The most distinctive residue of this site is a histidine, the second of the catalytic pair in an RNA 2',3'-cyclic phosphodiesterase, here the enzyme from Xylanivirga thermophila. Enzymes of this family carry two His-x-Thr motifs in the active site, and the binder's first helix lies across both. No binding was measured here: the structures are predictions, and every verdict on binding was inferred from them.

Target sequence: MRTFIAIELDNALKEDIYKKVCLIKEKSLKGNFTKKDNLHITIRFLGEIDNHEVDRVKGAMEQAAEKIKPFDITLGQLGKFDRGNSCILWSGVDKGLGHMKSVFHMLDEELFLQKFKKEYRPFKPHITLGREVVLDCPLKTVSQEIGIDKMGMTVEKITLMESIRRQGQLIYIPIFRSHFIK

Starting binder sequence: QKYPFYYFDEDEYVLFFFYFEEAKKLGNKEAEKLFKEAEAYMDKEGDKDKNYKKAYELIDKAAELFQ

Predicted complex (target, then binder):
């Protein structure tokens, strides 16, 4: 099964972000915007893994989560990657970024103990808002106007997600959740 | 399964560009070269499963250059 480990967003934050996505759509000539149900923050991609590997991942998640206390995050200003005449649009993590990096590193260490590769590539936690976006005004103007950087949540768990395609649509299904300690 | 064994979902596609930008910022020319080649395979027409497998191999190889 194709899997990744993520921070699930709470329903209130998903609703609020999606309202901001709708405002961005109104300031865009076009774009492929992320569906509300697909909004999340990826911690670690695992790719295609079998049932024995899934069990080892669950073990690594439990070992990492038992060392972590819940923490608060806030979103950052909008960022983009320019791709010719369009862009990839995202929001980063501002407050709590240090704690997010700690979750990544603890999880990476526990995954390594479970015979997964170390991840040496940089970790930059973010929420993808859209691809192939053509803004009709400067990014800075849009970012200031929508106020996404005032939004946040408490991070209290990590989730193993399955990525599946159903009738051509990408759907993320939670498989296993590890809650942080108090 | 109707889809290729190797494919990029939305987040995986975006993560690739975070890695590519970081390689450029660090002046890591070897990683930058591998990521540019991987991008070419991701956009290549034809057998998508073979092309995506090659892109994954290049991205994995580039990861070792961040050690």
């Amino acid at each position: 099964m194709r899997t990744f480990i993520a921070i699930e967003l709470d329903n209130a934050l998903k609703e609020d972000i999606y309202k901001k996505v709708c405002l961005i759509k109104e300031k865009s000539l076009k774009g492929n915007f992320t569906k509300k149900d697909n909004l999340h923050i990826t911690i670690r991609f695992l790719g295609e893994i079998d049932n024995h590997e899934v069990d080892r991942v669950k073990g690594a998640m439990e070992q990492a989560a038992e060392k972590i206390k819940p923490f608060d995050i806030t979103l950052g200003q909008l960022g983009k990657f320019d791709r010719g005449n369009s862009c990839i649009l995202w929001s980063g993590v501002d407050k709590g970024l240090g704690h997010m990096k700690s979750v990544f590193h603890m999880l990476d260490e526990e995954l390594f103990l479970q015979k997964f590769k170390k991840e040496y590539r940089p970790f930059k936690p973010h929420i993808t808002l859209g691809r192939e976006v053509v803004l009709d005004c400067p990014l800075k103007t849009v970012s200031q106007e929508i106020g996404i950087d005032k939004m946040g949540m408490t991070v209290e768990k990590i989730t193993l997600m399955e990525s599946i395609r159903r009738q051509g649509q990408l759907i993320y299904i939670p498989i296993f959740r590890s809650h942080f300690i108090k | 399964q109707k889809y290729p064994f190797y494919y990029f979902d939305e987040d995986e596609y975006v993560l690739f560009f975070f890695y590519f930008e970081e390689a450029k910022k660090l002046g890591n020319k070897e990683a930058e070269k591998l990521f540019k080649e991987a991008e070419a395979y991701m956009d290549k027409e034809g057998d998508k499963d073979k092309n995506y497998k090659k892109a994954y191999e290049l991205i994995d190889k580039a990861a070792e250059l961040f050690q």

That histidine is the target's H126, with T128 beside it; H40 and T42 form the other motif. Around them lie a hydrophobic patch (F81, I88, W90), a corner formed by Y120, R121 and P122, and several basic residues, notably R2, R83, R131 and R165. In the starting model, binder V14 and L15 packed on H126, D11 hydrogen-bonded to H40 and T42, and F66 covered the Y120 corner.

## Positions 17 and 67

The first design combined two mutations: F to Y at position 17, in helix 1, and Q to K at position 67, the C-terminal residue. F17 had packed on the target's F81, R83 and I88, and Q67 on Y120. Predicted binding improved, and both changes were carried forward. Y17 kept all of F17's packing and added a hydrogen bond to R83, while K67 still lay on Y120. The added polar contact probably helped, though the two mutations were not separated.

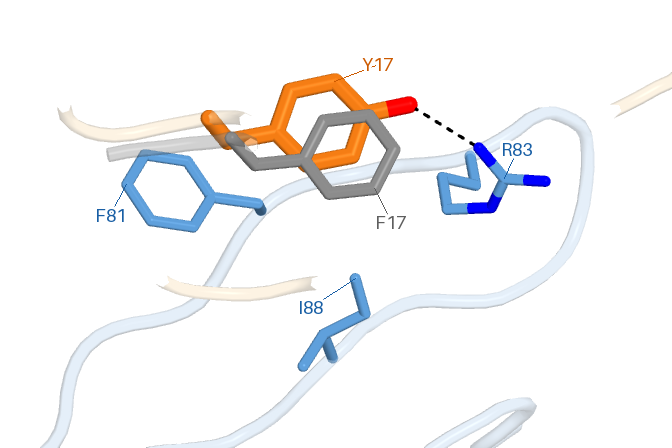
F to Y at position 17, with the old side chain in gray, the new one in orange and target residues F81, R83 and I88 in blue. Only one of the repeated predictions is pictured each time, with dashes for its possible hydrogen bonds; the description keeps to bonds found in a majority of the models.

## Positions 22, 42 and 63

Three mutations followed: E to R at position 22 in helix 1, M to L at position 42 in helix 2, and A to S at position 63 in helix 3. E22 had packed on P122, M42 had only grazed R83, and A63 had rested against R121. Predicted binding was sharply reduced, so the working design stayed as it was. R22 nearly lost P122, L42 had no lasting contact, and S63 still packed on R121. One plausible factor is the new positive charge at position 22, in a region that already holds the target's K124 and R121.

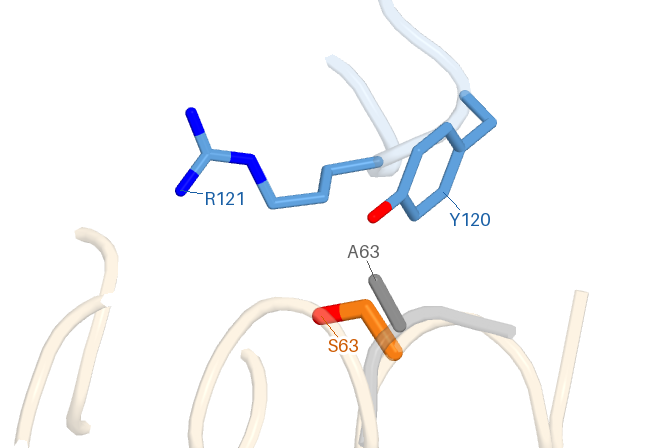
A to S at position 63, with the old binder laid onto the new pose and target residues Y120 and R121 shown.

## Positions 13 and 67

This design paired Y to T at position 13, in helix 1, with K to M at position 67. Y13 had packed on I88 and R131, and K67 on Y120. The model expected the pair to hurt, and neither was kept. T13 still touched I88 but no longer reached R131, whereas M67 held its place on Y120. The smaller side chain at position 13 probably covered less of the target, although the loss cannot be assigned to it alone.

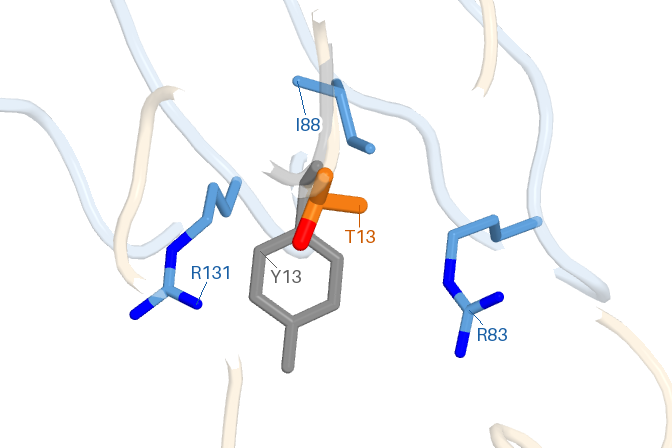
Y to T at position 13, with target residues R83, I88 and R131.

## Positions 4 and 67

Next came P to L at position 4, in the N-terminal loop, and K to F at position 67. P4 had made no lasting contact; K67 packed on Y120. Predicted binding was reduced, and the working design was unchanged. F67 spread over Y120, R121 and P122, but neighboring F66 gave up its contact with Y120. The two aromatic rings may have competed for the same small surface, so that extra contact at position 67 brought no net gain.

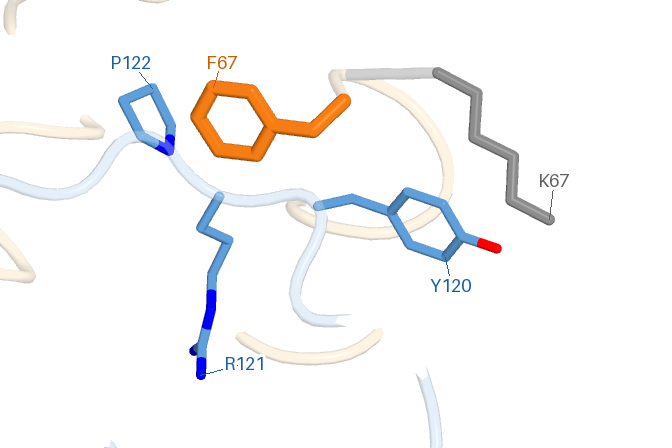
K to F at position 67, with the old binder laid onto the new pose and target residues Y120, R121 and P122 shown.

## Positions 7 and 66

Here Y to E at position 7, in the loop before helix 1, was joined by F to Q at position 66, near the end of helix 3. Y7 had packed on R165 and made a backbone hydrogen bond to R2; F66 had packed on Y120, R121 and P122. The predicted loss was large, and both mutations were dropped. E7 formed a salt bridge with R165, yet Q66 kept no lasting contact. Losing the aromatic cover at position 66 is the likelier cause, but this design alone could not settle it.

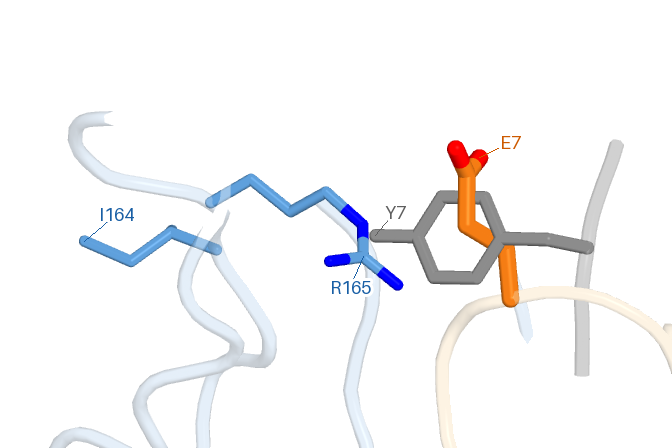
Y to E at position 7, with target residues I164 and R165.

## Positions 2 and 66

This design carried K to H at position 2, near the N-terminus, and F to M at position 66. K2 had only brushed the target's E48, while F66 covered the Y120, R121 and P122 corner. Predicted binding again fell far below the working design, which stood. Neither H2 nor M66 held a lasting contact. Methionine is hydrophobic but not aromatic, and that difference may matter beside Y120 and R121.

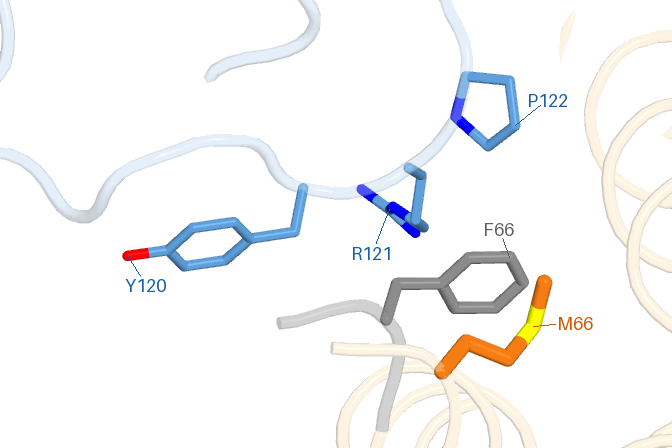
F to M at position 66, with target residues Y120, R121 and P122.

## Positions 10, 17 and 19

Three helix 1 residues changed together: E to V at position 10, Y back to F at position 17, and Y to N at position 19. E10 had packed on T128 and L170 and hydrogen-bonded to Y172; Y17 packed on F81, R83 and I88 and hydrogen-bonded to R83; Y19 packed on R121 and P122. The combination was expected to hurt badly and was rejected. The binder settled in a different pose, in which V10 only grazed R131, F17 lost the hydrogen bond, and N19 touched nothing steadily. Removing polar and aromatic contacts at once probably weakened the helix's hold, with no single mutation identifiable as the cause.

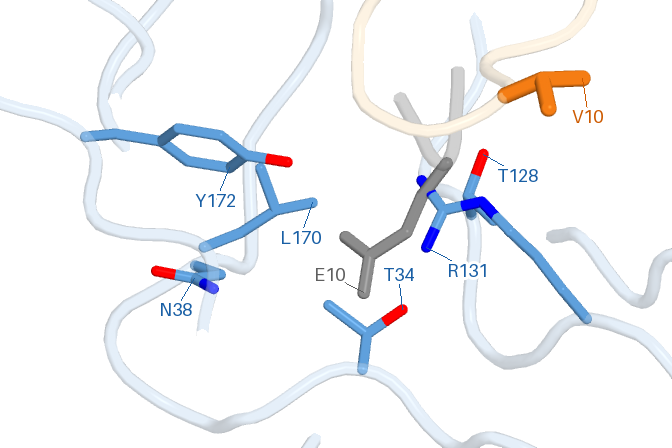
E to V at position 10, with target residues T34, N38, T128, R131, L170 and Y172.

## Positions 10, 12 and 19

Helix 1 again took three mutations: E to D at position 10, E to Q at position 12, and Y to W at position 19. E10 and Y19 had the contacts just described, and E12 made a salt bridge with R2 while packing on F45. Predicted binding improved, and all three entered the working design. D10 kept T128 but lost L170 and Y172, and Q12 exchanged the salt bridge for a hydrogen bond to R2. W19 stayed on R121 and P122 and added a hydrogen bond to the backbone of P122. That larger aromatic side chain with a polar group offers the clearest explanation, though the three were not tested apart.

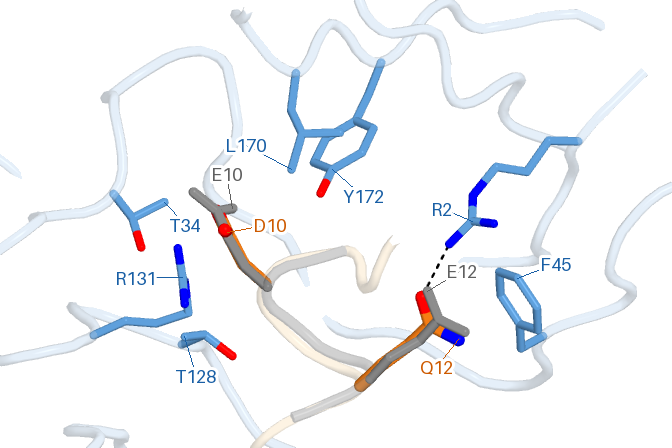
E to D at position 10 and E to Q at position 12, with target residues R2, T34, F45, T128, R131, L170 and Y172.

## Positions 15, 56 and 66

This design brought together L to G at position 15 in helix 1, and Y to I at position 56 and F to W at position 66 in helix 3. L15 had packed on H126, Y56 had hydrogen-bonded to R2 and packed on F45, and F66 held the Y120 corner. The modelled outcome was far worse, and nothing was carried forward. W66 kept all three of its partners, but G15 barely met H126, I56 lost its contacts, and the pose shifted. The damage more likely came from positions 15 and 56, where side-chain contacts disappeared.

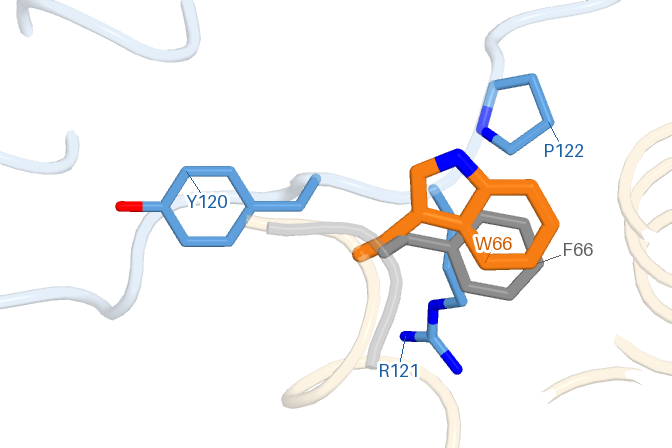
F to W at position 66, with target residues Y120, R121 and P122.

## Position 18

A single mutation, F to E at position 18 in helix 1, was tried next. F18 had packed on F81, P122 and K124. Predicted binding dropped steeply, and because nothing else changed, the loss belongs to this mutation. E18 stayed near K124 and hydrogen-bonded to its backbone, but gave up F81 and P122. A charged side chain is a poor replacement for an aromatic one against a largely nonpolar surface, even with a lysine close by.

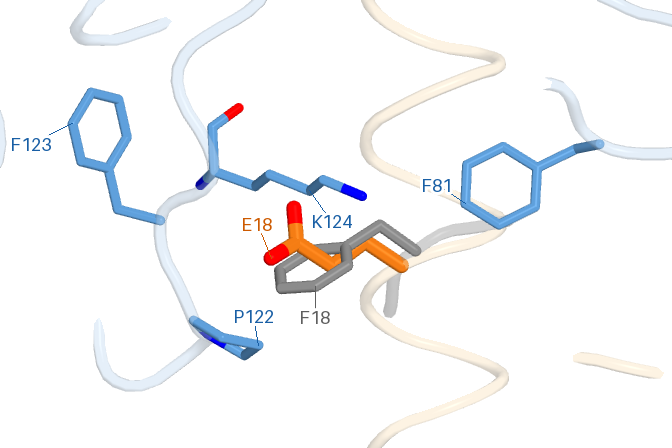
F to E at position 18, with target residues F81, P122, F123 and K124.

## Position 11

D to E at position 11, also in helix 1, kept the charge and lengthened the side chain. D11 had hydrogen-bonded to T42 and packed against it. Predicted binding was essentially unchanged, and the working design kept D11. E11 hydrogen-bonded to both H40 and T42 and packed on H40 and F45, while Y7 lost its backbone hydrogen bond to R2. The gains and losses may simply have balanced.

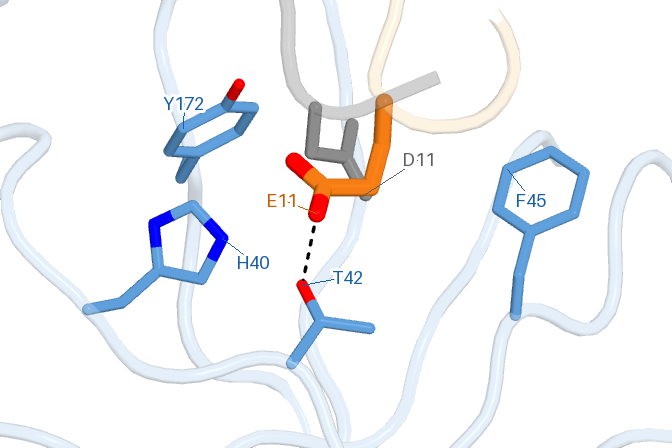
D to E at position 11, with the old binder laid onto the new pose and target residues H40, T42, F45 and Y172 shown.

## Positions 19, 59 and 66

Three mutations fell near the Y120 corner: W to Q at position 19 in helix 1, and I to L at position 59 and F to D at position 66 in helix 3. W19 had packed on R121 and P122 and hydrogen-bonded to the backbone of P122; I59 had only skimmed R121; F66 packed on Y120, R121 and P122. The prediction was much poorer, and the working design stood. Q19 retained only R121, and L59 and D66 held nothing steadily. The loss of two aromatic side chains from one corner is the probable reason, with their shares unresolved.

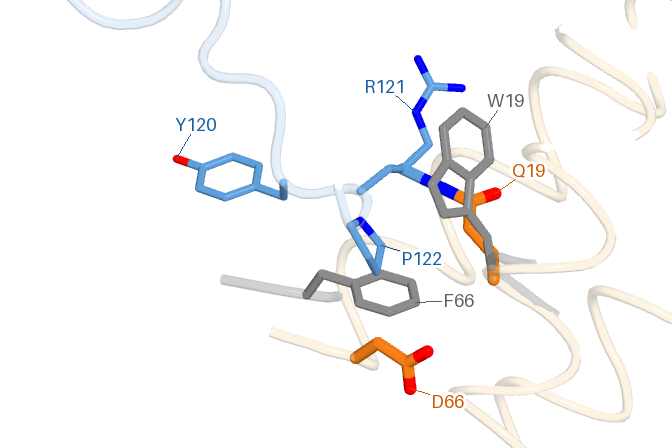
W to Q at position 19 and F to D at position 66, with target residues Y120, R121 and P122.

## Position 7

Y to E at position 7 was now made alone. In the working design Y7 packed on R2, R165 and L170, made a backbone hydrogen bond to R2, and hydrogen-bonded to the backbone of S163. Predicted binding improved, and E7 was adopted. Oddly, E7 only grazed R2 and R165, so the listed contacts do not explain the gain; a negative charge near two arginines may contribute. The result also suggests that F to Q at position 66 did the harm when the two were paired, although other residues had changed in between.

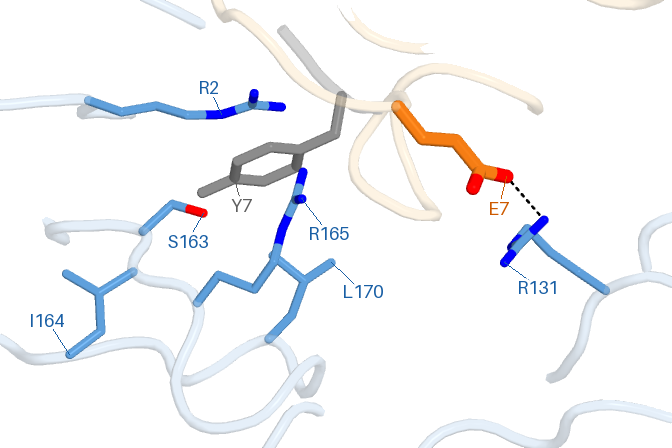
Y to E at position 7, with target residues R2, R131, S163, I164, R165 and L170.

## Positions 5 and 63

F to K at position 5, in the N-terminal loop, was combined with A to G at position 63, in helix 3. F5 had no lasting contact, and A63 packed on R121. Predicted binding was reduced, and both were discarded. K5 packed on E48 and made a backbone hydrogen bond to R2, but D9 lost its salt bridge with R2, and G63 only skimmed Y120 and R121. Added positive charge near R2 may have been unhelpful, though the pair leaves this open.

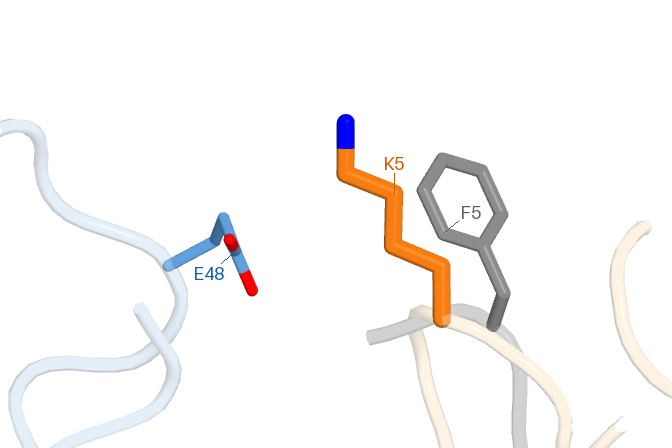
F to K at position 5, with target residue E48.

## Positions 8 and 63

A to G at position 63 returned, this time with F to I at position 8, in the same N-terminal loop. F8 had just touched R2, and A63 again packed on R121. The pair was expected to hurt, so the working design remained. I8 barely met R131, G63 made only faint contact with Y120 and R121, and Q12 lost its hydrogen bond to R2. Glycine's missing side chain may have cost some packing at position 63, but the mutations were not separated.

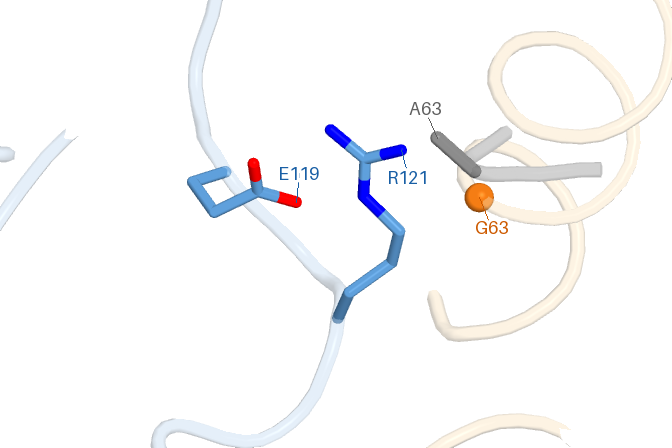
A to G at position 63, with target residues E119 and R121.

## Positions 10, 15 and 67

This design joined D to G at position 10 and L to V at position 15, both in helix 1, with K back to Q at position 67. D10 had packed on T128 and R131 and made a salt bridge with R131; L15 packed on H126; K67 lay on Y120. Predicted binding was reduced, and none was retained. G10 only grazed its former partners, V15 packed on F45 instead of H126, and Q67 stayed on Y120. Loss of the acidic partner for R131 is a reasonable suspect, without being proven.

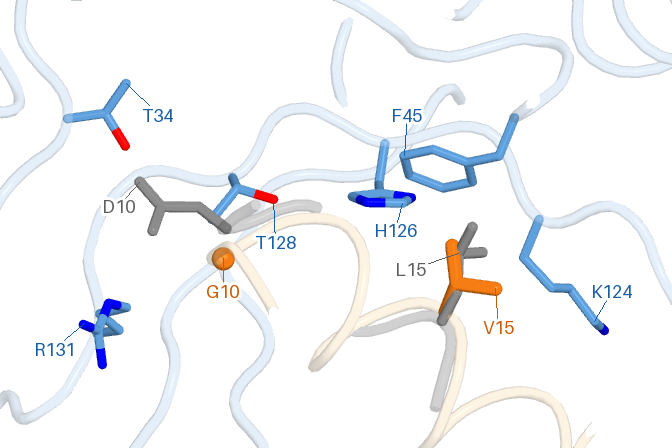
D to G at position 10 and L to V at position 15, with target residues T34, F45, K124, H126, T128 and R131.

## Position 5

F to K at position 5 was then tested by itself, replacing a side chain with no lasting target contact. Predicted binding was still reduced, so this mutation was unfavorable even without the change at position 63. K5 came only lightly against R2, and D9 lost its packing on Y172. Like charges near R2 may play a part, but the contacts give no firm explanation.

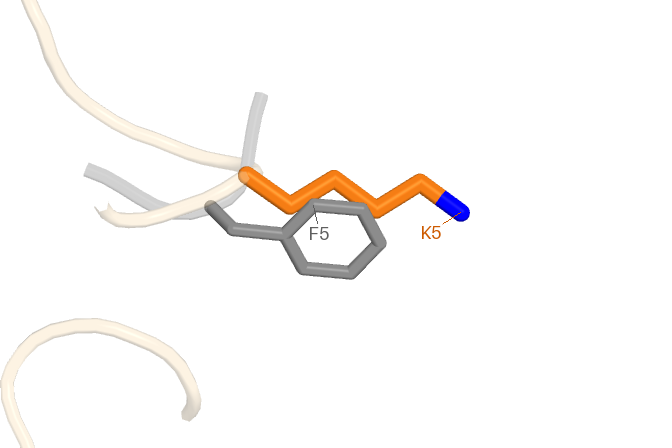
F to K at position 5, where no target residue is close enough to be drawn.

## Position 52

Y to D at position 52, in helix 3, replaced a side chain that had only brushed R83. The model saw no meaningful change, and the working design kept Y52. D52 had no lasting contact with the target. Position 52 probably lies too far out to matter much, although small contact changes appeared elsewhere.

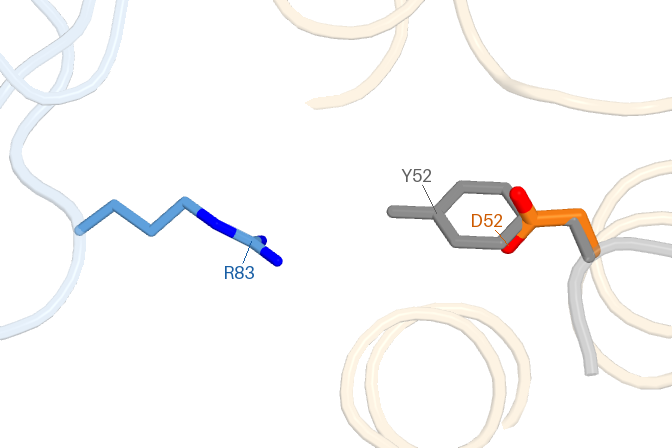
Y to D at position 52, with target residue R83.

## The overall best design

The best design was the one reached with E7, which also carried D10, Q12, Y17, W19 and K67. Its predicted binding was far better than the starting design's, and its interface was modelled with confidence.

Best binder sequence: QKYPFYEFDDDQYVLFYFWFEEAKKLGNKEAEKLFKEAEAYMDKEGDKDKNYKKAYELIDKAAELFK

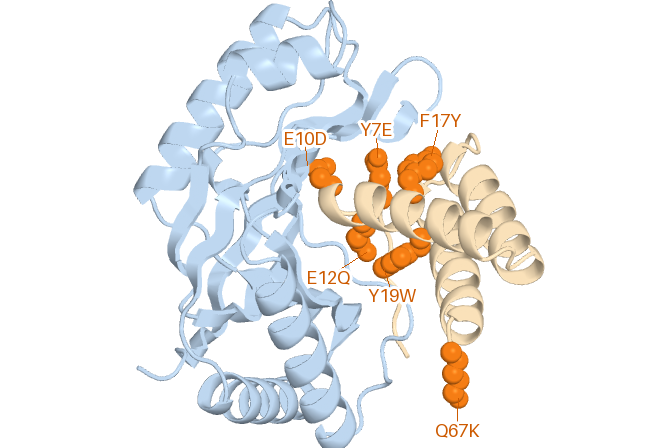
The whole final complex, with the target in pale blue, the binder in pale orange and the side chains that differ from the start as orange spheres.

## What this target wants from a binder

The predictions favor a first helix that is acidic at its start and aromatic further along. Position 18 needs a large hydrophobic side chain against F81 and P122; glutamate there was clearly unfavorable. Tyrosine suits position 17, where it packs on the same patch and reaches R83, and tryptophan suits position 19, over R121 and P122. Both rest on combined mutations.

Near the basic residues, an acid at position 10 is favored over valine or glycine, again from combinations. Position 11 accepts aspartate or glutamate equally well, facing the H40 and T42 motif. Glutamate at position 7 helped on its own, while lysine at position 5 hurt on its own.

On helix 3, F66 should stay aromatic: every design that replaced it with glutamine, methionine or aspartate was predicted to be far worse, though always with other changes present. It is also prudent to keep Y56 for R2, L15 for H126 and A63 beside R121, since no design that altered them did better. Lysine remains the preferred end residue at position 67, for reasons the contacts do not reveal. Above all, avoid stripping aromatic cover from the Y120, R121 and P122 corner, or placing charge where F18 meets the hydrophobic patch.